# Fitting a helical minibinder to TolA

A surface that mixes charged and nonpolar groups poses a double problem. A binder has to cover exposed carbon while leaving each polar group with water or a suitable partner. TolA from Pseudomonadales, a protein of the bacterial cell envelope, offered such a mixture, with an acidic N-terminal stretch interspersed with nonpolar residues.

Target sequence: MEAIQKDEAEVVEAVDTSESDQQLDEITQYKALIQQTMKRYWARPPSARNDMVVDLSISLLPGGEVKSVVIDRSSGNGAFDNSAVQAVQKAGRFSVPSDPVLFDRHFRHFKMRFKPDDLRY

Starting binder: MSEERVRRLVRRLERKAERVVRKVPEAAELVRPSLRRIRKAGAGDEKAFKRYYRRLRKFLDQLE

Here is the predicted structure of the unmutated complex.
Amino acid sequence: MEAIQKDEAEVVEAVDTSESDQQLDEITQYKALIQQTMKRYWARPPSARNDMVVDLSISLLPGGEVKSVVIDRSSGNGAFDNSAVQAVQKAGRFSVPSDPVLFDRHFRHFKMRFKPDDLRY
Amino acid sequence: MSEERVRRLVRRLERKAERVVRKVPEAAELVRPSLRRIRKAGAGDEKAFKRYYRRLRKFLDQLE
Repeated sequence: MEAIQKDEAEVVEAVDTSESDQQLDEITQYKALIQQTMKRYWARPPSARNDMVVDLSISLLPGGEVKSVVIDRSSGNGAFDNSAVQAVQKAGRFSVPSDPVLFDRHFRHFKMRFKPDDLRY
Repeated sequence: MSEERVRRLVRRLERKAERVVRKVPEAAELVRPSLRRIRKAGAGDEKAFKRYYRRLRKFLDQLE
């Protein structure tokens, strides 16, 4: 047993006094990861303007596979709207927590807002 | 906490982070700021160092 492994175990296994705070950290981390996934897959069309906003509703299967994508609010521009839908479909899967309660409450159904300079969960 | 212990712990965390980012490239933009916070806390703020370290390590474990 190396001293480095014992050093790390001491730090990692320190007890967190709030299970709720641990769950909030996890939810926040996975939401941010979903946003980064969308930034990697979203190809903004050349026609994108700063006043364009599309809102999508996304449903996932357990494990994070995309089940459906629906446009809640169109930007008024078909190419912009389609670019957002295609990004979700191209991603195909998102990293989500394995805890089924957290998944059902926060990740099974969610909305994303797409703007030319921002993605918001 | 000694500076040498901090360096050893950070190096171990960095190696794990590199493995995870190879598998999950989108995590890079979350991992990079977390590592900066951990390095900044260093030996001077042991409570912050341990808290940020644990948070990032737990996150990396979930993705690995």

All complexes described here were computer models, and every binding outcome was a prediction drawn from them rather than a measurement. The starting design, a 64-residue binder with three helices, had no reliable placement on the target. Each trial was compared with the best design up to that point, called the reference.

## Trial 1: A27M

Binder A27, in helix 2, had no assignable contacts when it was replaced by methionine. The variant ranked worse and was dropped. It still lacked a reliable placement, so no contact could explain the decline.

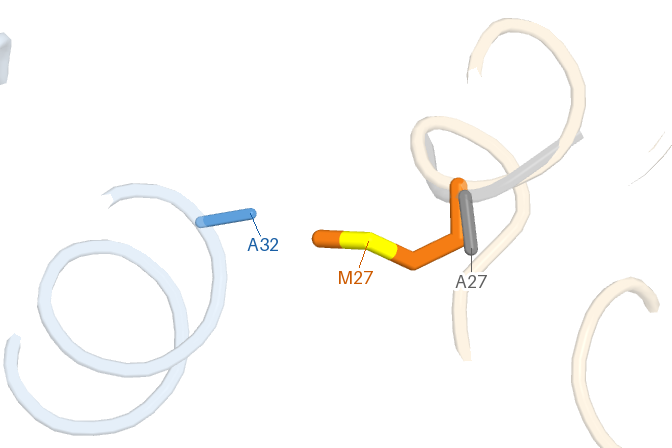
A27M near target A32, with the old binder laid onto the new pose; in the close-ups, old side chains are gray, new ones orange and target residues blue. Throughout, dashed lines are the polar contacts of just the one model drawn; the text follows the consensus of the predictions, so the two can differ.

## Trial 2: S34Q

Glutamine replaced binder S34, another helix 2 residue without a defined partner. This design ranked far better and became the reference. The complex now had a credible arrangement, in which Q34 formed a hydrogen bond to target Q29. Glutamine reaches farther than serine and its amide both donates and accepts hydrogen bonds, which probably helped locate the binder.

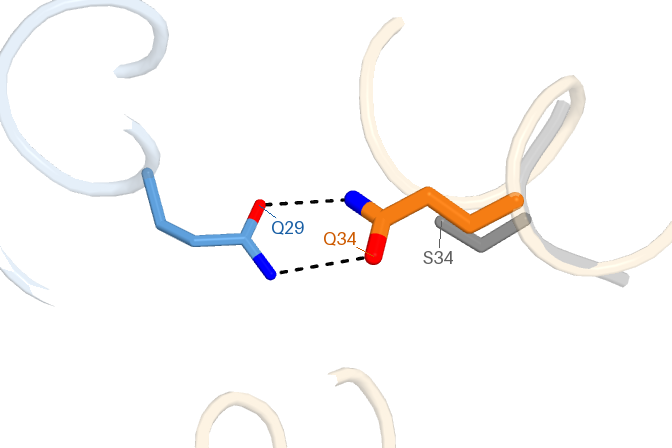
S34Q with target Q29.

## Trial 3: R54F

In helix 3, binder R54 lay against target V12 and hydrogen-bonded to its backbone. Its replacement by phenylalanine was superior by the score and was carried forward. F54 packed against target V12, V15 and Q22, suggesting that a ring covering two valines was worth more than the lost bond. Elsewhere, binder L9 met target V11, binder K50 met target A14, and binder R12 bonded to the backbone of target I4.

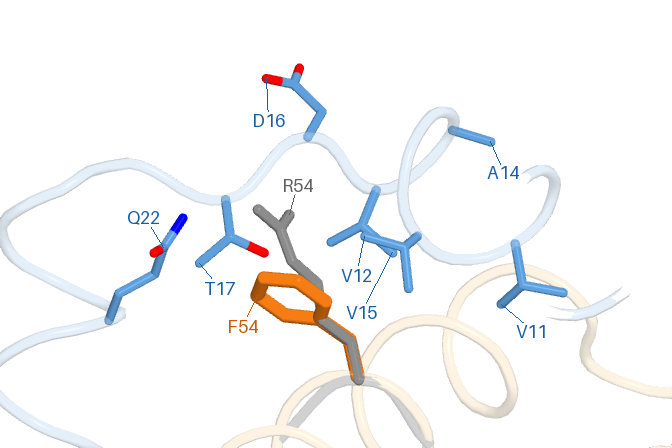
R54F with target V11, V12, A14, V15, D16, T17 and Q22.

## Trial 4: K50R

Binder K50, in helix 3, rested on target V11 and A14. With arginine there, the design ranked about the same, and the reference stood. R50 kept both contacts and added a hydrogen bond to the backbone of target E10. Either long side chain could apparently supply the packing, and the extra bond brought no evident gain.

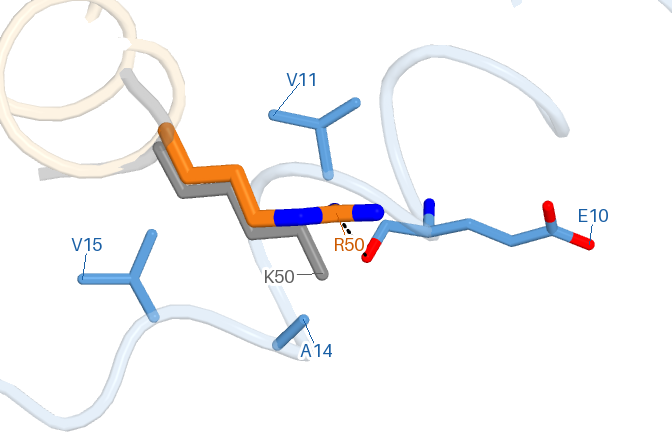
K50R with target E10, V11, A14 and V15.

## Trial 5: L9K, R12A and A27Y

In binder helix 1, L9 packed against target D7, E8 and V11. Binder R12 lay along target I4, Q5 and E8, bonding to the I4 backbone and forming a salt bridge with E8. Binder A27 only grazed target L33.

The three replacements together ranked far worse and were discarded. No dependable pose remained. Removing the arginine and putting a charge beside a valine were plausible causes, although neither could be separated from the bulk added at position 27.

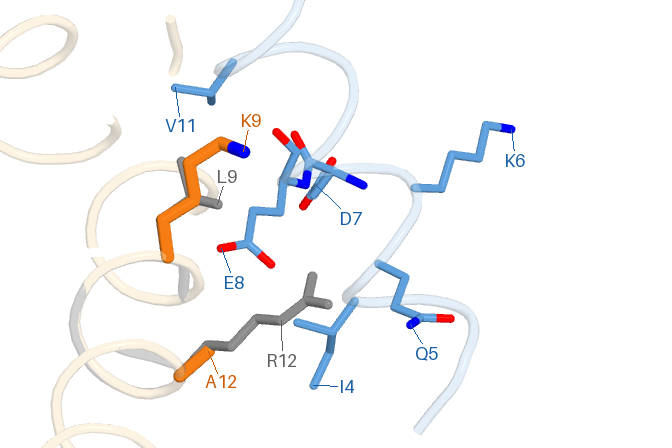
R12A and L9K laid onto the earlier design's pose, with target I4, Q5, K6, D7, E8 and V11.

## Trial 6: V24H, R37E and K50R

Binder V24, in a loop, brushed target L33, R37 in helix 2 had no lasting partner, and K50 rested on target V11 and A14. The combination was expected to help, and all three replacements entered the reference.

H24 lightly touched target S95, E37 had no steady contact, and R50 kept the lysine's packing. Binder E26 and L30 both lost contact with target Q36, and binder R55 lost its salt bridge to target D25. These contacts did not explain the gain. K50R alone had been neutral, but no single replacement could be credited.

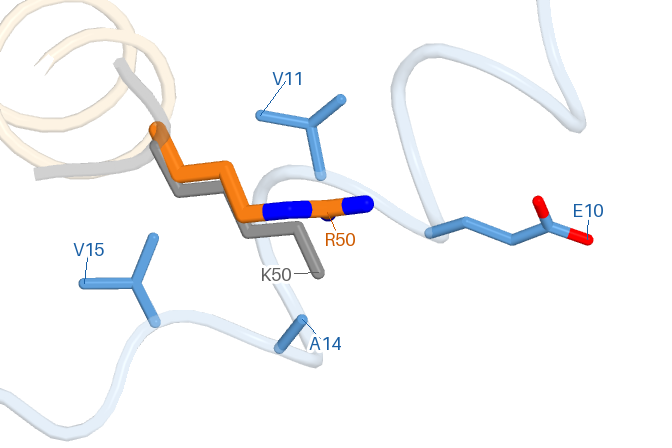
K50R with target E10, V11, A14 and V15.

## Trial 7: F54R

Binder F54, which covered target V12, V15 and Q22, was returned to arginine. The reversion was inferior by the score and was not kept.

R54 packed on target V12 and A14, hydrogen-bonded to the V12 backbone and T17, and formed a salt bridge with D16. Binder R50 gained a salt bridge to target E10, and binder Y53 and R57 met target V12, while binder L9 lost target V11. As in trial 3, nonpolar cover of the valines seemed to matter more than added polar links.

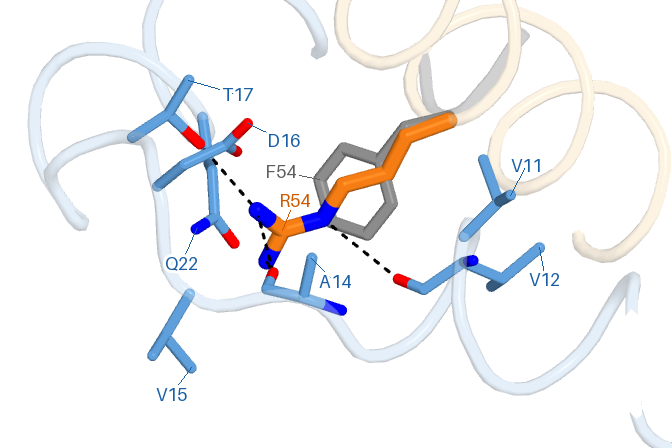
F54R with target V11, V12, A14, V15, D16, T17 and Q22.

## Trial 8: P25N, L56Q and R57E

These binder positions made only glancing contacts: P25 in helix 2 with target R40, and L56 and R57 in helix 3 with target Q29 and with E8 and V12, respectively. The variant ranked far worse and was set aside. Its placement became uncertain. Glutamate may have repelled target E8, or losing proline and leucine may have disturbed the binder's own fold.

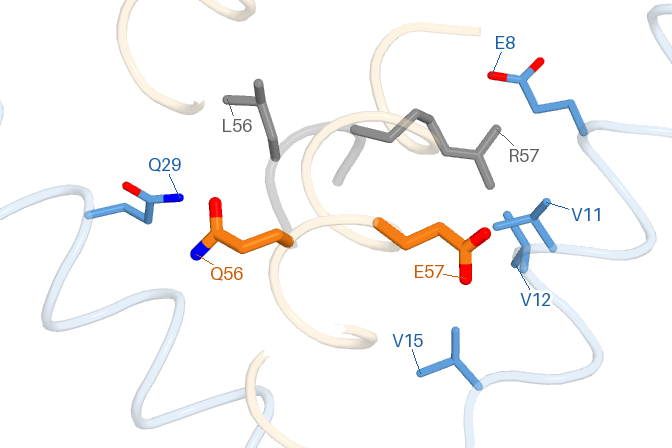
R57E and L56Q laid onto the earlier design's pose, with target E8, V11, V12, V15 and Q29.

## Trial 9: R12L, Q34N and R55H

Binder R12 engaged target I4, Q5 and E8, binder Q34 bonded to target Q29, and binder R55 leaned on target D25. Replacing all three was expected to hurt greatly, and the reference was retained. The model gave no trustworthy pose. Leucine cannot form a salt bridge, asparagine has less reach than glutamine, and histidine is mostly uncharged, so any of them could have contributed.

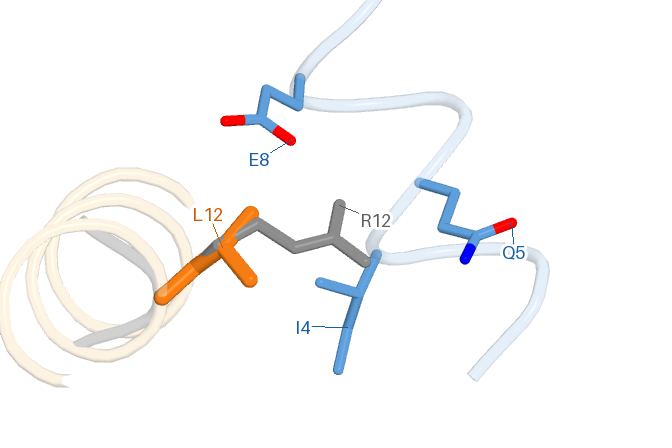
R12L laid onto the earlier design's pose, with target I4, Q5 and E8.

## Trial 10: K16R

Arginine replaced binder K16, a helix 1 residue with no persistent target contact. The design ranked worse and was dropped. R16 formed a salt bridge with target E8, but binder R5 lost its hydrogen bond to the backbone of target D7. Since E8 already had a partner in binder R12, the new pairing may have added little while unsettling the helix.

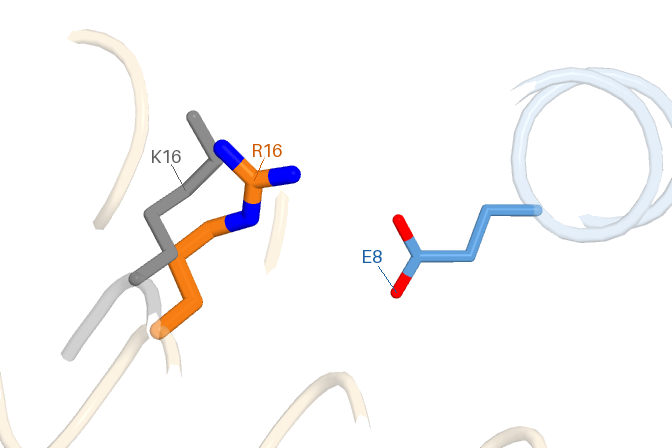
K16R with target E8.

## Trial 11: E29R

Binder E29, in helix 2, just reached target Q36. The charge reversal was inferior by the score, so glutamate stayed. R29 packed more fully against Q36, which did not account for the decline. More positive charge near target R40 was one possible cost.

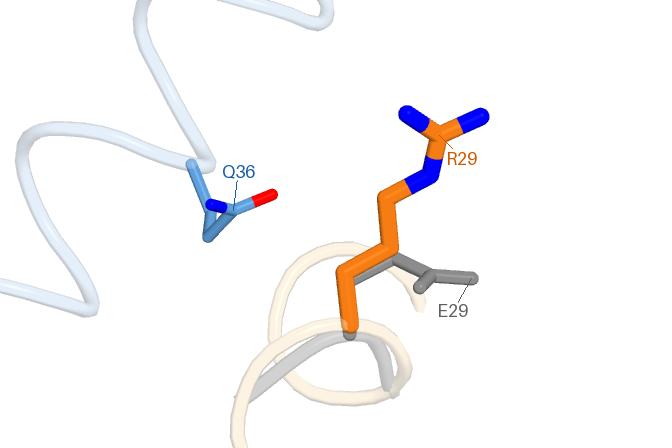
E29R with target Q36.

## Trial 12: K40E

Binder K40, in helix 2, had no steady partner on the target. Glutamate left the ranking essentially unchanged and was not adopted. E40 also made no lasting contact, consistent with a position outside the interface.

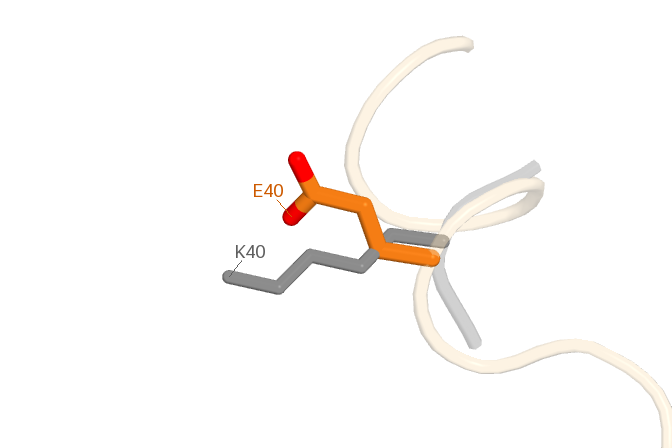
K40E, with no target residue close enough to be drawn.

## Trial 13: Q34A

Alanine replaced binder Q34, the hydrogen-bond partner of target Q29. The design ranked far worse and was discarded. Like the starting serine, alanine left the binder without a settled pose. This single replacement supported the inference that a polar group with glutamine's reach anchored helix 2.

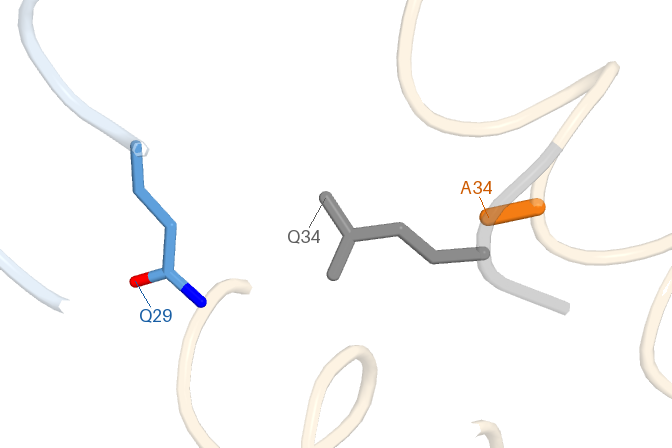
Q34A with target Q29.

## Trial 14: F59Y

In helix 3, binder F59 packed against target Q29, Y30 and L33. Tyrosine was far inferior by the score, and phenylalanine stayed. One added hydroxyl was enough to leave the placement unresolved. The site probably lacked either room for that group or a partner to compensate for its lost water.

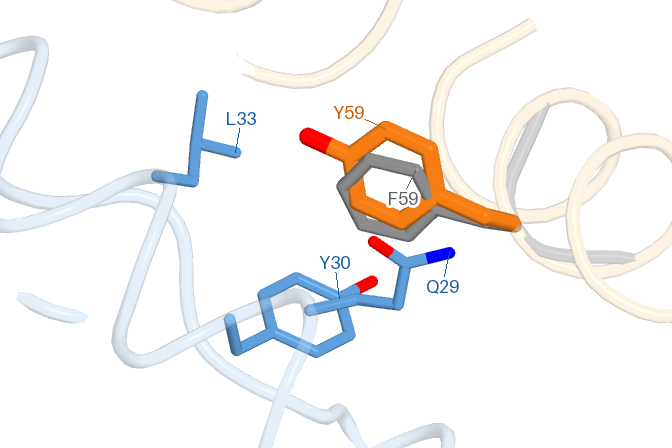
F59Y laid onto the earlier design's pose, with target Q29, Y30 and L33.

## Trial 15: R57K, K58L and Q62A

Along binder helix 3, R57 skimmed target E8 and V12, K58 hydrogen-bonded to target Q22, and Q62 bonded to target E26 and Y30. The set ranked far worse and was not carried forward.

K57 packed on target E8 and V12, but L58 had no steady contact and A62 scarcely reached target Y30. Binder F59 also lost its packing on Y30. The missing hydrogen bonds were the likeliest cause, though no replacement was tested alone.

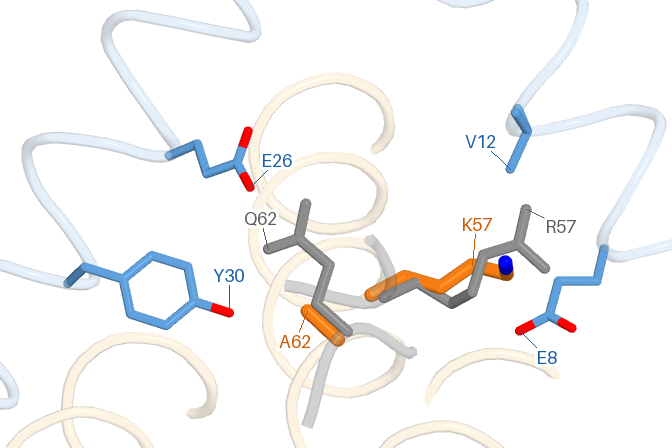
R57K and Q62A with target E8, V12, E26 and Y30.

## Trial 16: E26Q, L30M and R57W

In binder helix 2, E26 lay against target R40 and L30 against target A32 and L33, while R57 in helix 3 grazed target E8 and V12. Together the replacements were expected to hurt severely, and none was kept. No convincing pose emerged. Lost charge attraction, altered packing and the bulk of tryptophan were all possible causes.

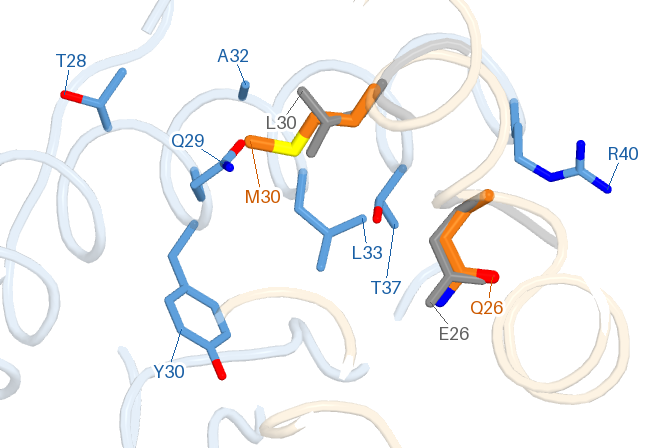
E26Q and L30M laid onto the earlier design's pose, with target T28, Q29, Y30, A32, L33, T37 and R40.

## Trial 17: E18R, F54R and F59Y

Binder E18, in helix 1, had no stable contact. Binder F54 covered target V12, V15 and Q22, and binder F59 covered target Q29, Y30 and L33. This variant ranked far worse and was dropped. It had no reliable placement, as with F59Y alone. Both phenylalanine replacements had been unfavorable separately, so E18R was not needed to explain the result.

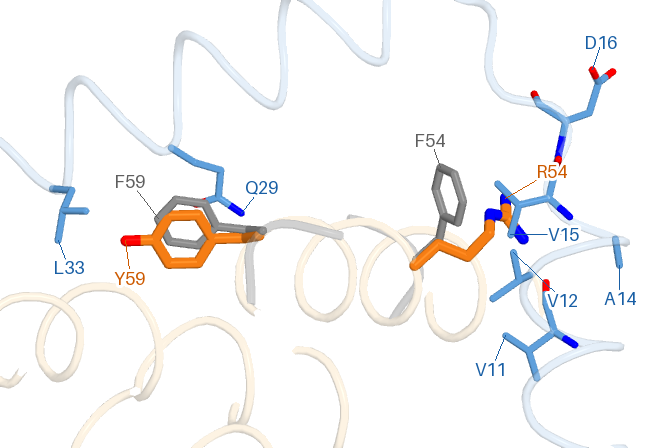
F59Y and F54R laid onto the earlier design's pose, with target V11, V12, A14, V15, D16, Q29 and L33.

## Trial 18: E18R

Binder E18, which lacked a target partner, was next replaced on its own. The score was about level, and the reference stayed. R18 found no partner either, which further implicated the phenylalanine replacements in trial 17.

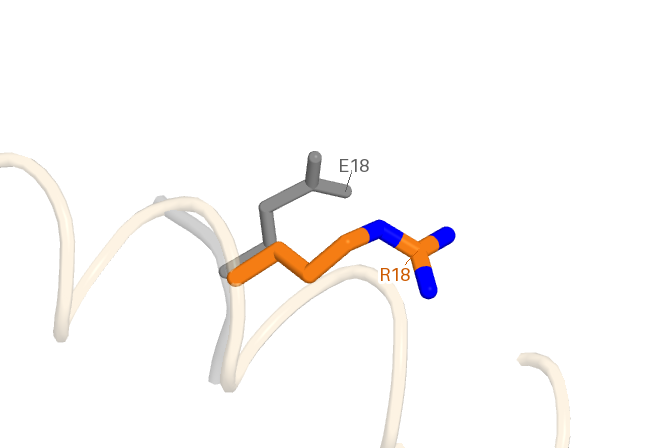
E18R, with no target residue close enough to be drawn.

## Trial 19: R36Q

Binder R36, in helix 2, made no sustained contact with the target. Glutamine was expected neither to help nor to hurt, and was not adopted. Q36 of the binder likewise stayed clear of the target, suggesting that this charge was dispensable.

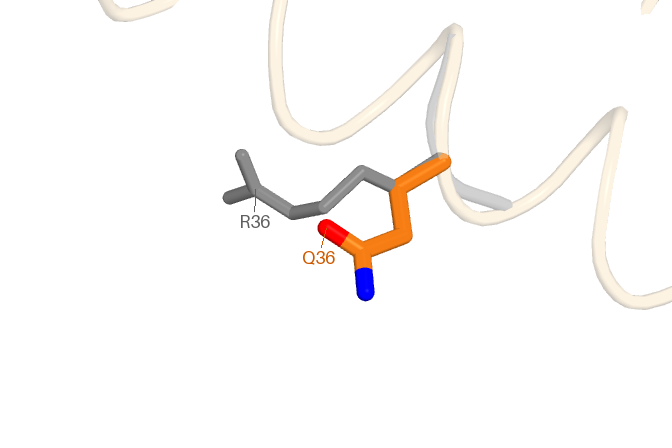
R36Q, with no target residue close enough to be drawn.

## The resulting complex

The best design overall came from trial 6 and carried V24H, S34Q, R37E, K50R and R54F. It ranked far better than the start, and its interface was predicted with confidence.

Final binder: MSEERVRRLVRRLERKAERVVRKHPEAAELVRPQLREIRKAGAGDEKAFRRYYFRLRKFLDQLE

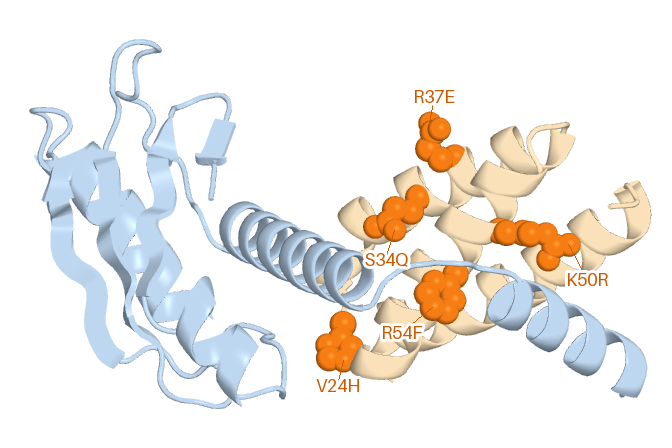
The whole final complex, with the target pale blue, the binder pale orange and the side chains that differ from the start as orange spheres.

## What the predictions favored

Single replacements gave the clearest evidence for three binder positions. The predictions favored glutamine at 34 to reach target Q29, phenylalanine at 54 to cover target V12 and V15, and phenylalanine at 59 against target Q29, Y30 and L33.

Support for the surrounding positions came from modeled contacts and combined replacements, and was less certain. Binder arginines 5, 8 and 12 paired with the acidic target residues D7, E8 and E10, and binder R51 with target D25. Binder Y53, K58 and Q62 hydrogen-bonded to target E8, Q22, and the E26 and Y30 pair, respectively. Binder leucines 9, 30 and 63 covered target V11, A32 and L33. Lysine or arginine served at binder position 50, and the replacements tried at 18, 36 and 40 made little difference.

The predictions argued against a short side chain at binder position 34, arginine at 54 and a hydroxyl on the ring at 59. They also discouraged adding arginine simply to gain contacts, since at binder positions 16, 29 and 54 it made new ones and still ranked worse.